The target was a SpoVT-AbrB domain-containing protein from Bacillaceae.

Target sequence: MWEKYKCKDFSKTGNVTLPNQWRKQFGLVPGRQAEICYDEEAIVIKKPEQNSTNNKRYISEKGAIHIPKEIRDISGIQPHQEFCLFVDEQDKCFILKVV

Starting nanobody (VHH), numbered sequentially along the chain: QVQLVESGGGLVQAGGSLRLSCAASGLTVSKSVTGWFRQAPGKEREFVAAINRYGFPKYADSVKGRFTISRDNSKNTQYLQMNSLKPEDTAVYYCAARTRRGATLETGYDYWGQGTQVTVSS

Predicted structure:
């Protein structure tokens, strides 16, 4: 079960700032890697699963993560396009959905 | 063993509404992709709507704005609210589910209900 956190325009750099409130709970703190995948028509950001071959990116000092070009291409998300970020506390993931 | 049981079908006049239910057992709807398909006589089964395991719906173009898919996780049940019904919506409606991951929502369903008849008269 998810809750909407915020909608905003997608950055030119391909970076998304993760909400601070859930980072520690999800294991998604600066210096750690997050796994990013396109699944069931949504971008999913979560703690890397063991043996996963999905894209992984380091979380920056400011809590931002880069969305890989492969994922941006598949999802169709473009710079300045509005997207919404959702938080799923049960599955411990962030979800991005283009609106 | 997975079971999907549809209910709520029936006869309705054009412009009317129906709500279909699909009670699931043997899988958890909140951890699955669940959806609805329909098949009219002499036609191929077609995608109507689905909701991914993250709770986001997708609709066929022919039903957008008229149909709403939802789920009640506490009852392990999904619903299809059908408004502004047209004679061309007449079909057997099937509940479907998959637990496998995949990029799209229109294919890859492993589990199917028996179907419920929806008939829209003019």
């Amino acid at each position: 079960m998810w809750e909407k956190y915020k909608c905003k325009d997608f950055s030119k750099t391909g970076n998304v700032t993760l909400p601070n409130q859930w980072r520690k709970q999800f294991g998604l703190v600066p210096g750690r890697q997050a796994e990013i995948c396109y699944d069931e028509e949504a971008i999913v950001i979560k703690k890397p699963e063991q043996n996963s071959t999905n894209n992984k990116r380091y979380i920056s000092e400011k809590g931002a993560i880069h969305i890989p070009k492969e994922i941006r291409d598949i999802s169709g998300i473009q710079p300045h396009q509005e997207f919404c970020l959702f938080v799923d506390e049960q599955d411990k993931c962030f979800i991005l959905k283009v609106v | 063993q997975v079971q999907l049981v549809e209910s709520g079908g029936g006869l309705v006049q054009a412009g009317g509404s129906l709500r279909l239910s699909c009670a699931a057992s043997g899988l958890t709807v909140s951890k699955s992709v669940t959806g609805w398909f329909r098949q009219a006589p002499g036609k191929e089964r077609e995608f109507v709507a689905a909701i991914n395991r993250y709770g986001f719906p997708k609709y066929a173009d022919s039903v957008k704005g008229r149909f709403t898919i939802s789920r009640d996780n506490s009852k392990n049940t999904q619903y299809l609210q059908m408004n502004s019904l047209k004679p061309e919506d007449t079909a057997v409606y099937y509940c479907a589910a998959r637990t496998r991951r995949g990029a799209t929502l229109e294919t890859g369903y492993d589990y199917w209900g028996q179907g419920t008849q929806v008939t829209v008269s003019s």

Nothing was measured in the laboratory: every structure was predicted, and every effect was judged from the computed interface.

## Variant 1: V33L

Placed in the starting nanobody, V33L appeared highly favorable to predicted binding. In the binder's CDR1, Val33 had rested against target Glu40, whereas Leu33 only grazed it. Elsewhere, binder Ala103 gained a contact with target Tyr38. Since direct contact at the substituted position decreased, the benefit may have come from a change in how the neighboring loops settled. This variant became the parent sequence.

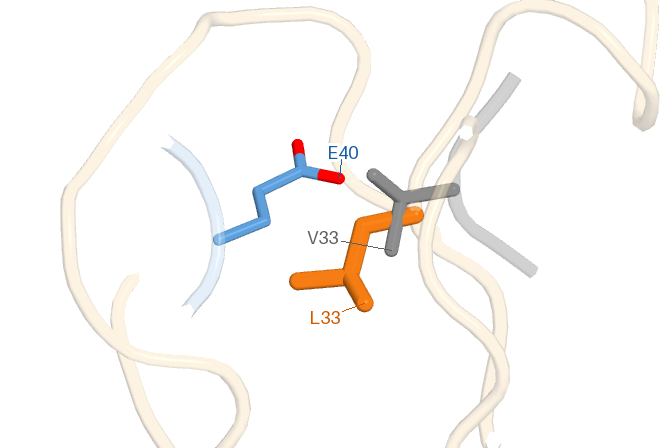
V33L beside target Glu40, with the old side chain in gray, the new one in orange and the target in blue. Throughout, dashed lines are the polar contacts of just the one model drawn; some don't hold up in repeat predictions, and the text doesn't count them.

## Variant 2: G102D

The G102D variant was predicted to bind about as strongly as the parent sequence. Gly102, in the binder's CDR3, formed hydrogen bonds from its backbone to target Asp39 and to the backbone of target Glu40. Asp102 kept both, and this reliance on main-chain atoms may explain why a small acidic side chain was tolerated. Glycine was retained.

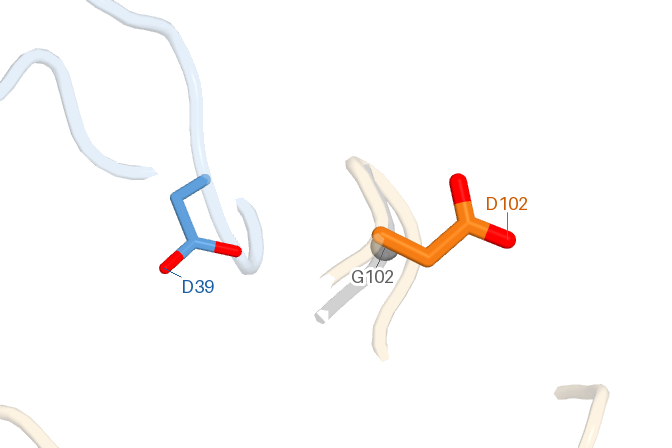
The G102D substitution, shown with target Asp39.

## Variant 3: L105F

The modelled interaction between the target and the L105F variant suffered. Leucine and phenylalanine at this CDR3 position both lay against target Glu40 and Glu41, but their surroundings differed. Binder Leu33 gained packing against target Glu40 while binder Arg53 lost it, and binder Glu106 came close to the similarly charged target Glu41. The larger ring may have shifted its neighbors unfavorably, and it was not carried forward.

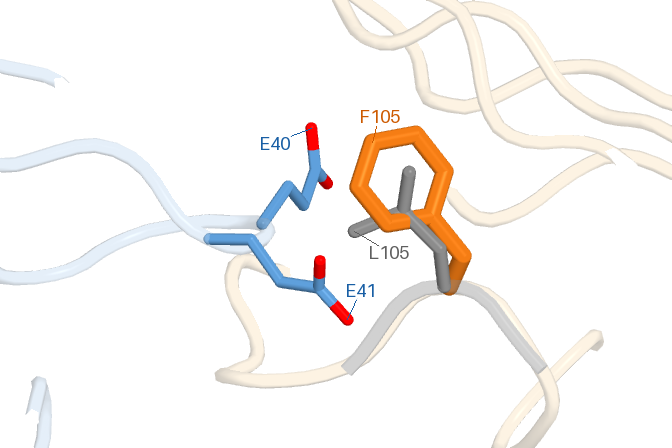
The L105F substitution, shown with target Glu40 and Glu41.

## Variant 4: L33F

In the parent sequence, L33F seemed highly unfavorable to predicted binding. Binder Leu33 had made only glancing contact with target Glu40, yet with phenylalanine there the nanobody could not be placed reliably on the target. The ring may have been too bulky for this part of CDR1, although no dependable contacts were available to confirm it. Leucine stayed.

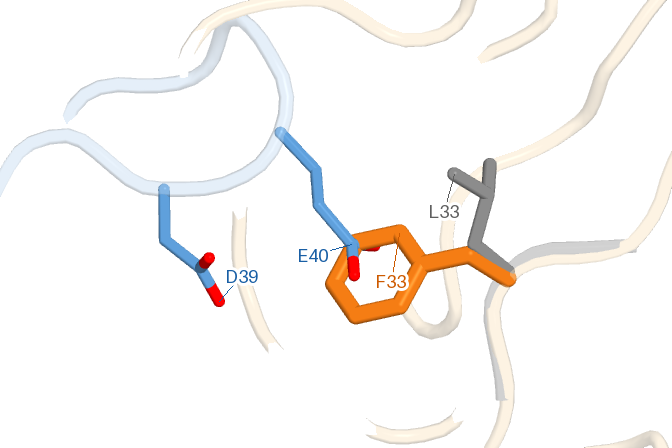
L33F laid onto the earlier design's pose, with target Asp39 and Glu40.

## Variant 5: F56Q

The F56Q variant was expected to bind far less strongly. Phe56, in the binder's CDR2, had nestled among target Trp2, Phe86, Ile95 and Lys97, a largely nonpolar patch well suited to an aromatic ring. With glutamine, no trustworthy arrangement of the complex emerged. A polar amide presumably could not replace that hydrophobic packing, and the parent sequence kept phenylalanine.

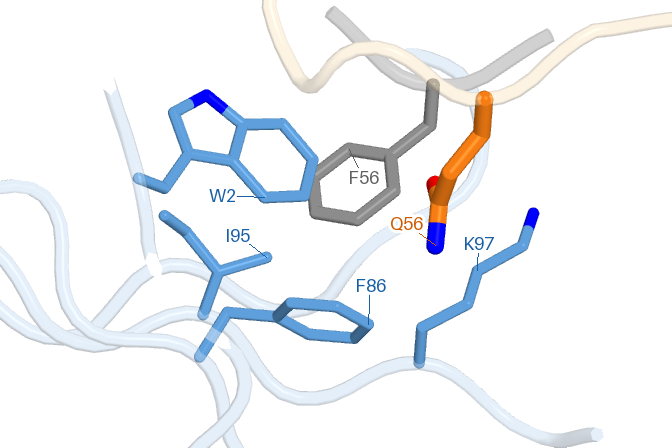
F56Q among target Trp2, Phe86, Ile95 and Lys97.

## Variant 6: A103P

The computed interaction with the target benefited from A103P. In the binder's CDR3, Ala103 had touched target Tyr38 and formed main-chain hydrogen bonds with target Glu40 and Glu41. Pro103 gave up the bond to Glu40, as expected of a residue with no amide hydrogen, but kept the other contacts and reached Ile74 in a target helix. The added nonpolar contact, perhaps with a stiffer loop, apparently outweighed the loss. V33L+A103P became the parent sequence.

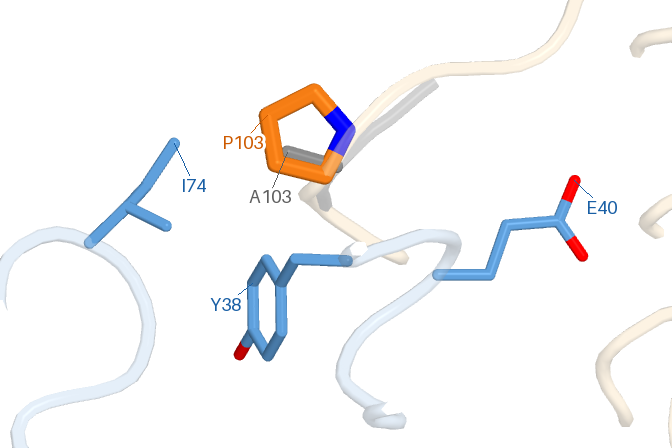
A103P with target Tyr38, Glu40 and Ile74.

## Variant 7: G102Y

Introduced into the new parent sequence, G102Y appeared unfavorable to modelled binding. Binder Tyr102 preserved the backbone hydrogen bonds that glycine had made to target Asp39 and Glu40, so the contacts did not explain the decline. Since aspartate had been tolerated earlier, the size of the ring was one possible cause. The substitution was dropped.

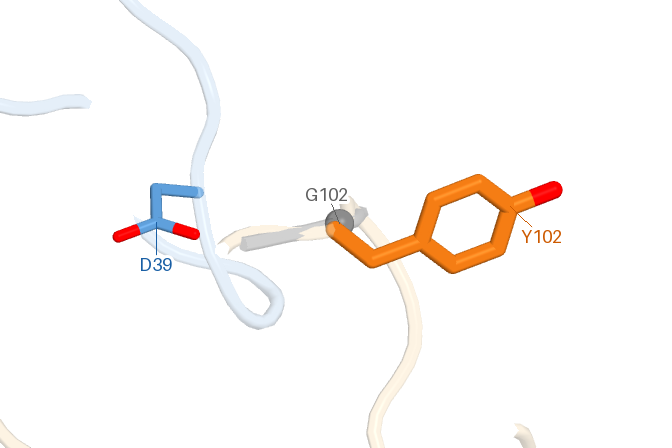
The G102Y substitution beside target Asp39.

## Variant 8: L33K

The L33K variant was predicted to bind much less strongly. Binder Leu33 sat at the edge of contact with target Glu40, where a lysine might in principle have formed a salt bridge. Instead, the prediction gave no reliable binding mode. A nearby opposite charge apparently did not compensate for losing the nonpolar leucine, which remained in the parent sequence.

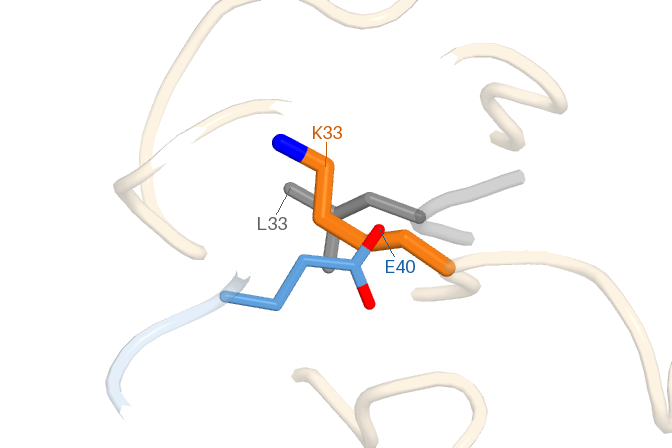
The L33K substitution beside target Glu40.

## Variant 9: N52R

The predicted interaction between the target and the N52R variant suffered severely. Asn52, in the binder's CDR2, had lain against target Glu40 and formed a hydrogen bond to its backbone. With arginine, the position of the nanobody became uncertain. A site so close to the target's main chain may have lacked room for a long side chain. Asparagine was kept.

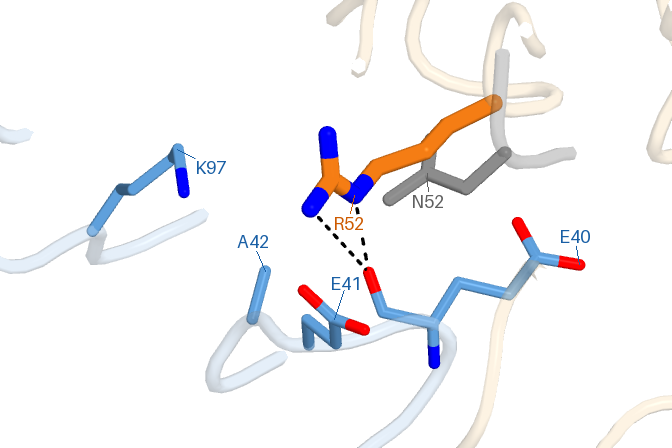
N52R with target Glu40, Glu41, Ala42 and Lys97.

## Variant 10: L105I

When placed in the parent sequence, L105I seemed favorable to computed binding. Binder Ile105 packed against target Glu40 and Glu41 just as leucine had, so no new contact accounted for the gain. Isoleucine has the same volume but branches nearer the backbone, and may have fitted better without the bulk of phenylalanine. The parent sequence became V33L+A103P+L105I.

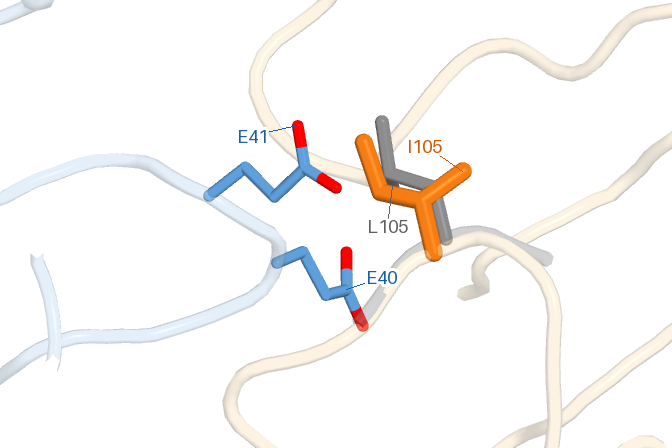
L105I alongside target Glu40 and Glu41.

## Variant 11: R53H

The R53H variant was expected to bind less strongly. Arg53, in the binder's CDR2, had formed salt bridges with target Asp39 and Glu40. His53 kept the packing and backbone hydrogen bond to Glu40 and made a further hydrogen bond to it, but lost the salt bridges. Either the loss of charge or the fit of the ring could have been responsible. Arginine was retained.

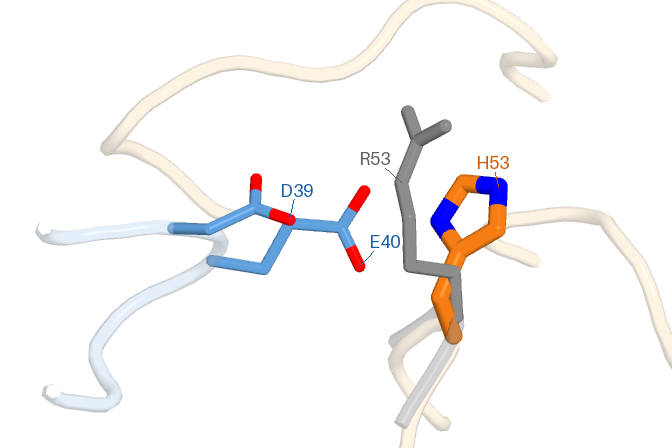
R53H alongside target Asp39 and Glu40.

## Variant 12: N52R with Ile105 present

The modelled interaction again suffered greatly when N52R was made, this time in the parent sequence carrying L105I. Binder Asn52 had held the same packing and hydrogen bond at target Glu40, and arginine once more left no credible complex. The change in CDR3 thus did nothing to accommodate this substitution in CDR2, and it was discarded.

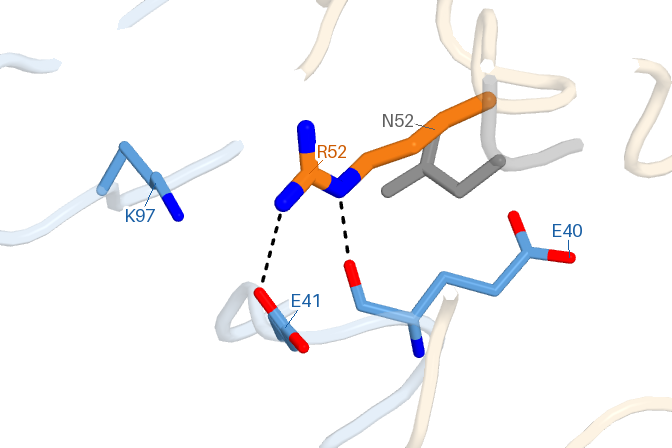
N52R with target Glu40, Glu41 and Lys97.

## Variant 13: N52T

In the same parent sequence, N52T appeared largely inconsequential for predicted binding. Binder Thr52 still leaned on target Glu40 but lacked the hydrogen bond to its backbone. Binder Tyr54 gained contact with that glutamate, while binder Arg98 lost a salt bridge to it. Taken with the arginine results, this suggested that compact size mattered more at position 52 than the particular hydrogen bond. Asparagine stayed.

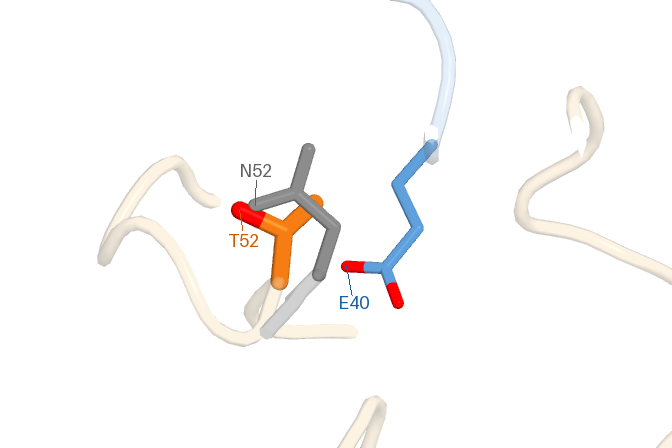
The N52T substitution next to target Glu40.

## Variant 14: L33I

The L33I variant was computed to bind less strongly. Like the original valine, binder Ile33 pressed against target Glu40, which leucine merely brushed. Valine and isoleucine both branch at the beta carbon, and both fared worse than leucine, suggesting that bulk near the backbone was unwelcome here. The parent sequence was unchanged.

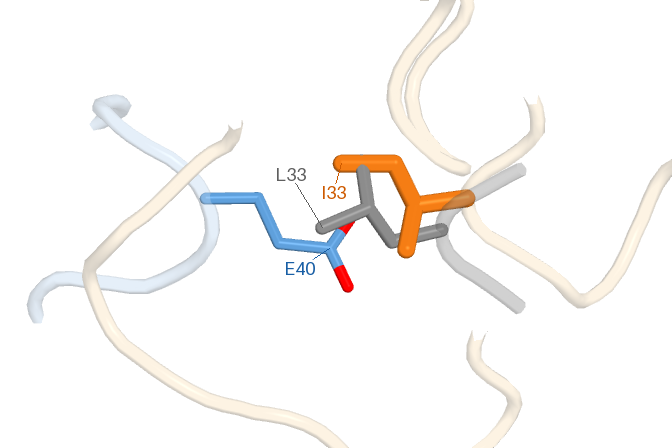
The L33I substitution next to target Glu40.

## Variant 15: P103I

The predicted interaction with the target was weakened by P103I. Binder Ile103 retained the contact with target Tyr38 and the main-chain hydrogen bond with target Glu41, but no longer met target Ile74. Alanine had also missed that residue, supporting the inference that proline's advantage lay in reaching it or in shaping the loop. Proline was kept.

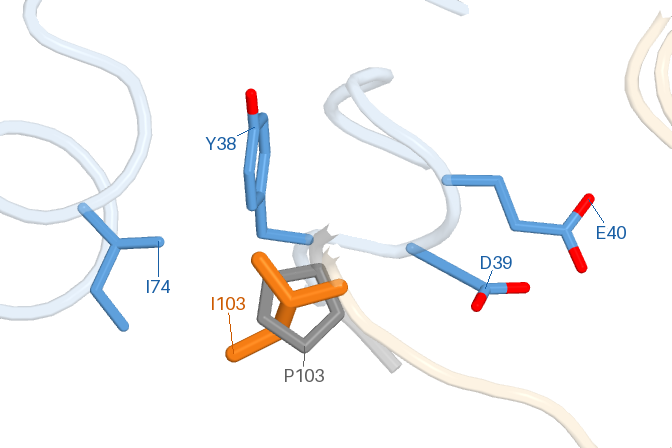
P103I with target Tyr38, Asp39, Glu40 and Ile74.

## Variant 16: R101K

Placed in the parent sequence, R101K seemed to make little difference to modelled binding. In the binder's CDR3, Lys101 lost the salt bridge that arginine had made with target Asp39, while still resting against that residue and remaining near the positive target Lys46. The bridge may have been worth little with a like charge so close. The substitution was not adopted.

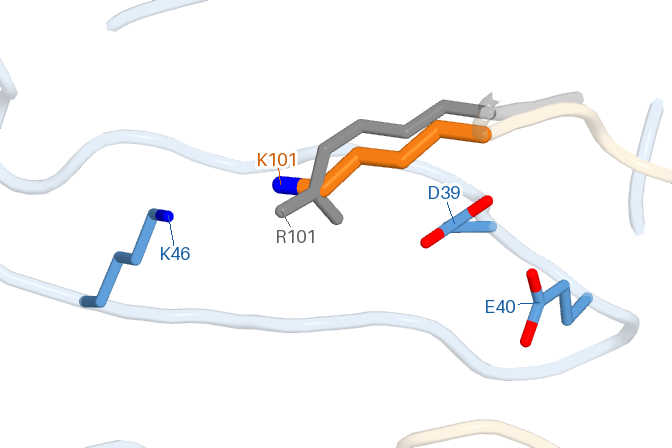
R101K with target Asp39, Glu40 and Lys46.

## Variant 17: R53T

The R53T variant was predicted to bind about as strongly as the parent sequence. Binder Thr53 lost the salt bridges to target Asp39 and Glu40 and the packing against Glu40, but hydrogen-bonded to that glutamate through both backbone and side chain. Lost charge alone therefore could not explain the histidine result, which more plausibly reflected the shape of the ring. Arginine remained.

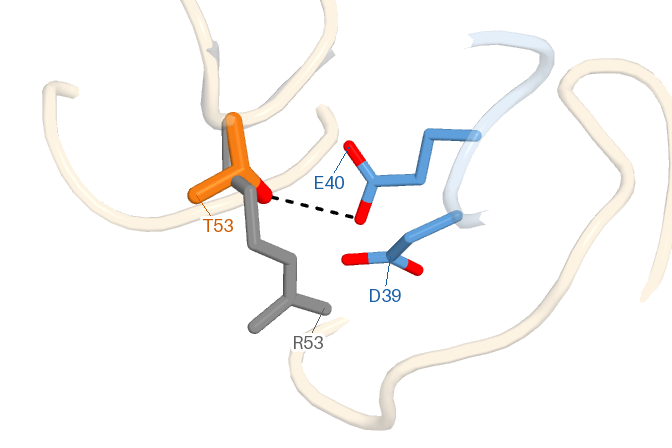
R53T alongside target Asp39 and Glu40.

## Variant 18: L33R

The computed interaction between the target and the L33R variant suffered heavily. Where leucine had scarcely reached target Glu40, binder Arg33 packed against it and formed a salt bridge, and binder Pro103 gained a main-chain contact with it. However, binder Arg98 lost its own salt bridge to that glutamate. The new arginine may have displaced an existing partner while putting charge in a site better suited to leucine. It was not carried forward.

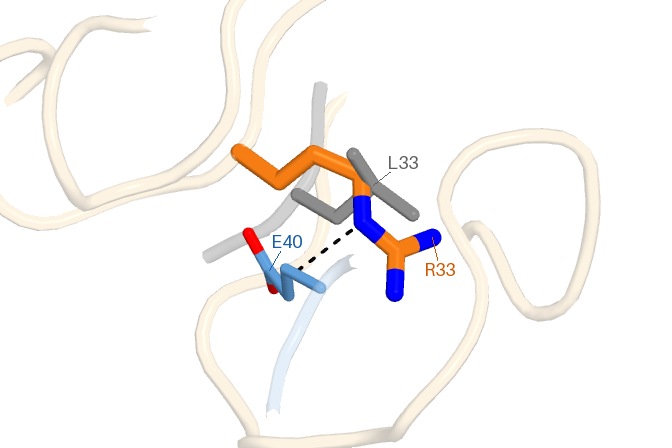
The L33R substitution, shown with target Glu40.

## The final design and what the predictions favored

The best design was V33L+A103P+L105I. Its interface was modelled with confidence, and its predicted binding was far better than that of the starting nanobody.

Final sequence: QVQLVESGGGLVQAGGSLRLSCAASGLTVSKSLTGWFRQAPGKEREFVAAINRYGFPKYADSVKGRFTISRDNSKNTQYLQMNSLKPEDTAVYYCAARTRRGPTIETGYDYWGQGTQVTVSS

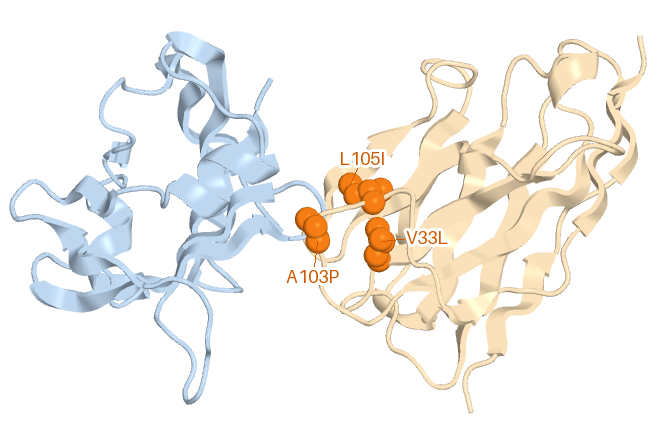
The final complex, with the target in pale blue, the binder in pale orange and the side chains that differ from the start as orange spheres.

The predictions favored a binder that engaged both a nonpolar patch and an acidic segment of the target. Aromatic residues in CDR2 covered the patch: binder Phe56 met target Trp2, Phe86, Ile95 and Lys97, while binder Tyr54, which was never varied, lay against target Asp39, Val44 and Ile95.

The acidic segment, target Asp39 to Glu41, received hydrogen bonds from binder Asn52 and the backbone of binder Gly102 and Pro103, along with salt bridges from binder Arg53, Lys58, Arg98 and Arg101. Not every bridge was needed, since threonine at 53 and lysine at 101 were each tolerated. The predicted gains came from nonpolar side chains of particular shapes around this segment: leucine at binder position 33, isoleucine at 105, and proline at 103, against target Tyr38 and Ile74.

In the binder, the predictions favored compact residues at 52 and 102, and argued against glutamine at 56, histidine at 53, phenylalanine at 105, and beta-branched, aromatic or positively charged side chains at 33. Despite the acidity of the site, adding positive charge at 33 or 52 sharply reduced predicted binding, suggesting that fit mattered more there than complementary charge.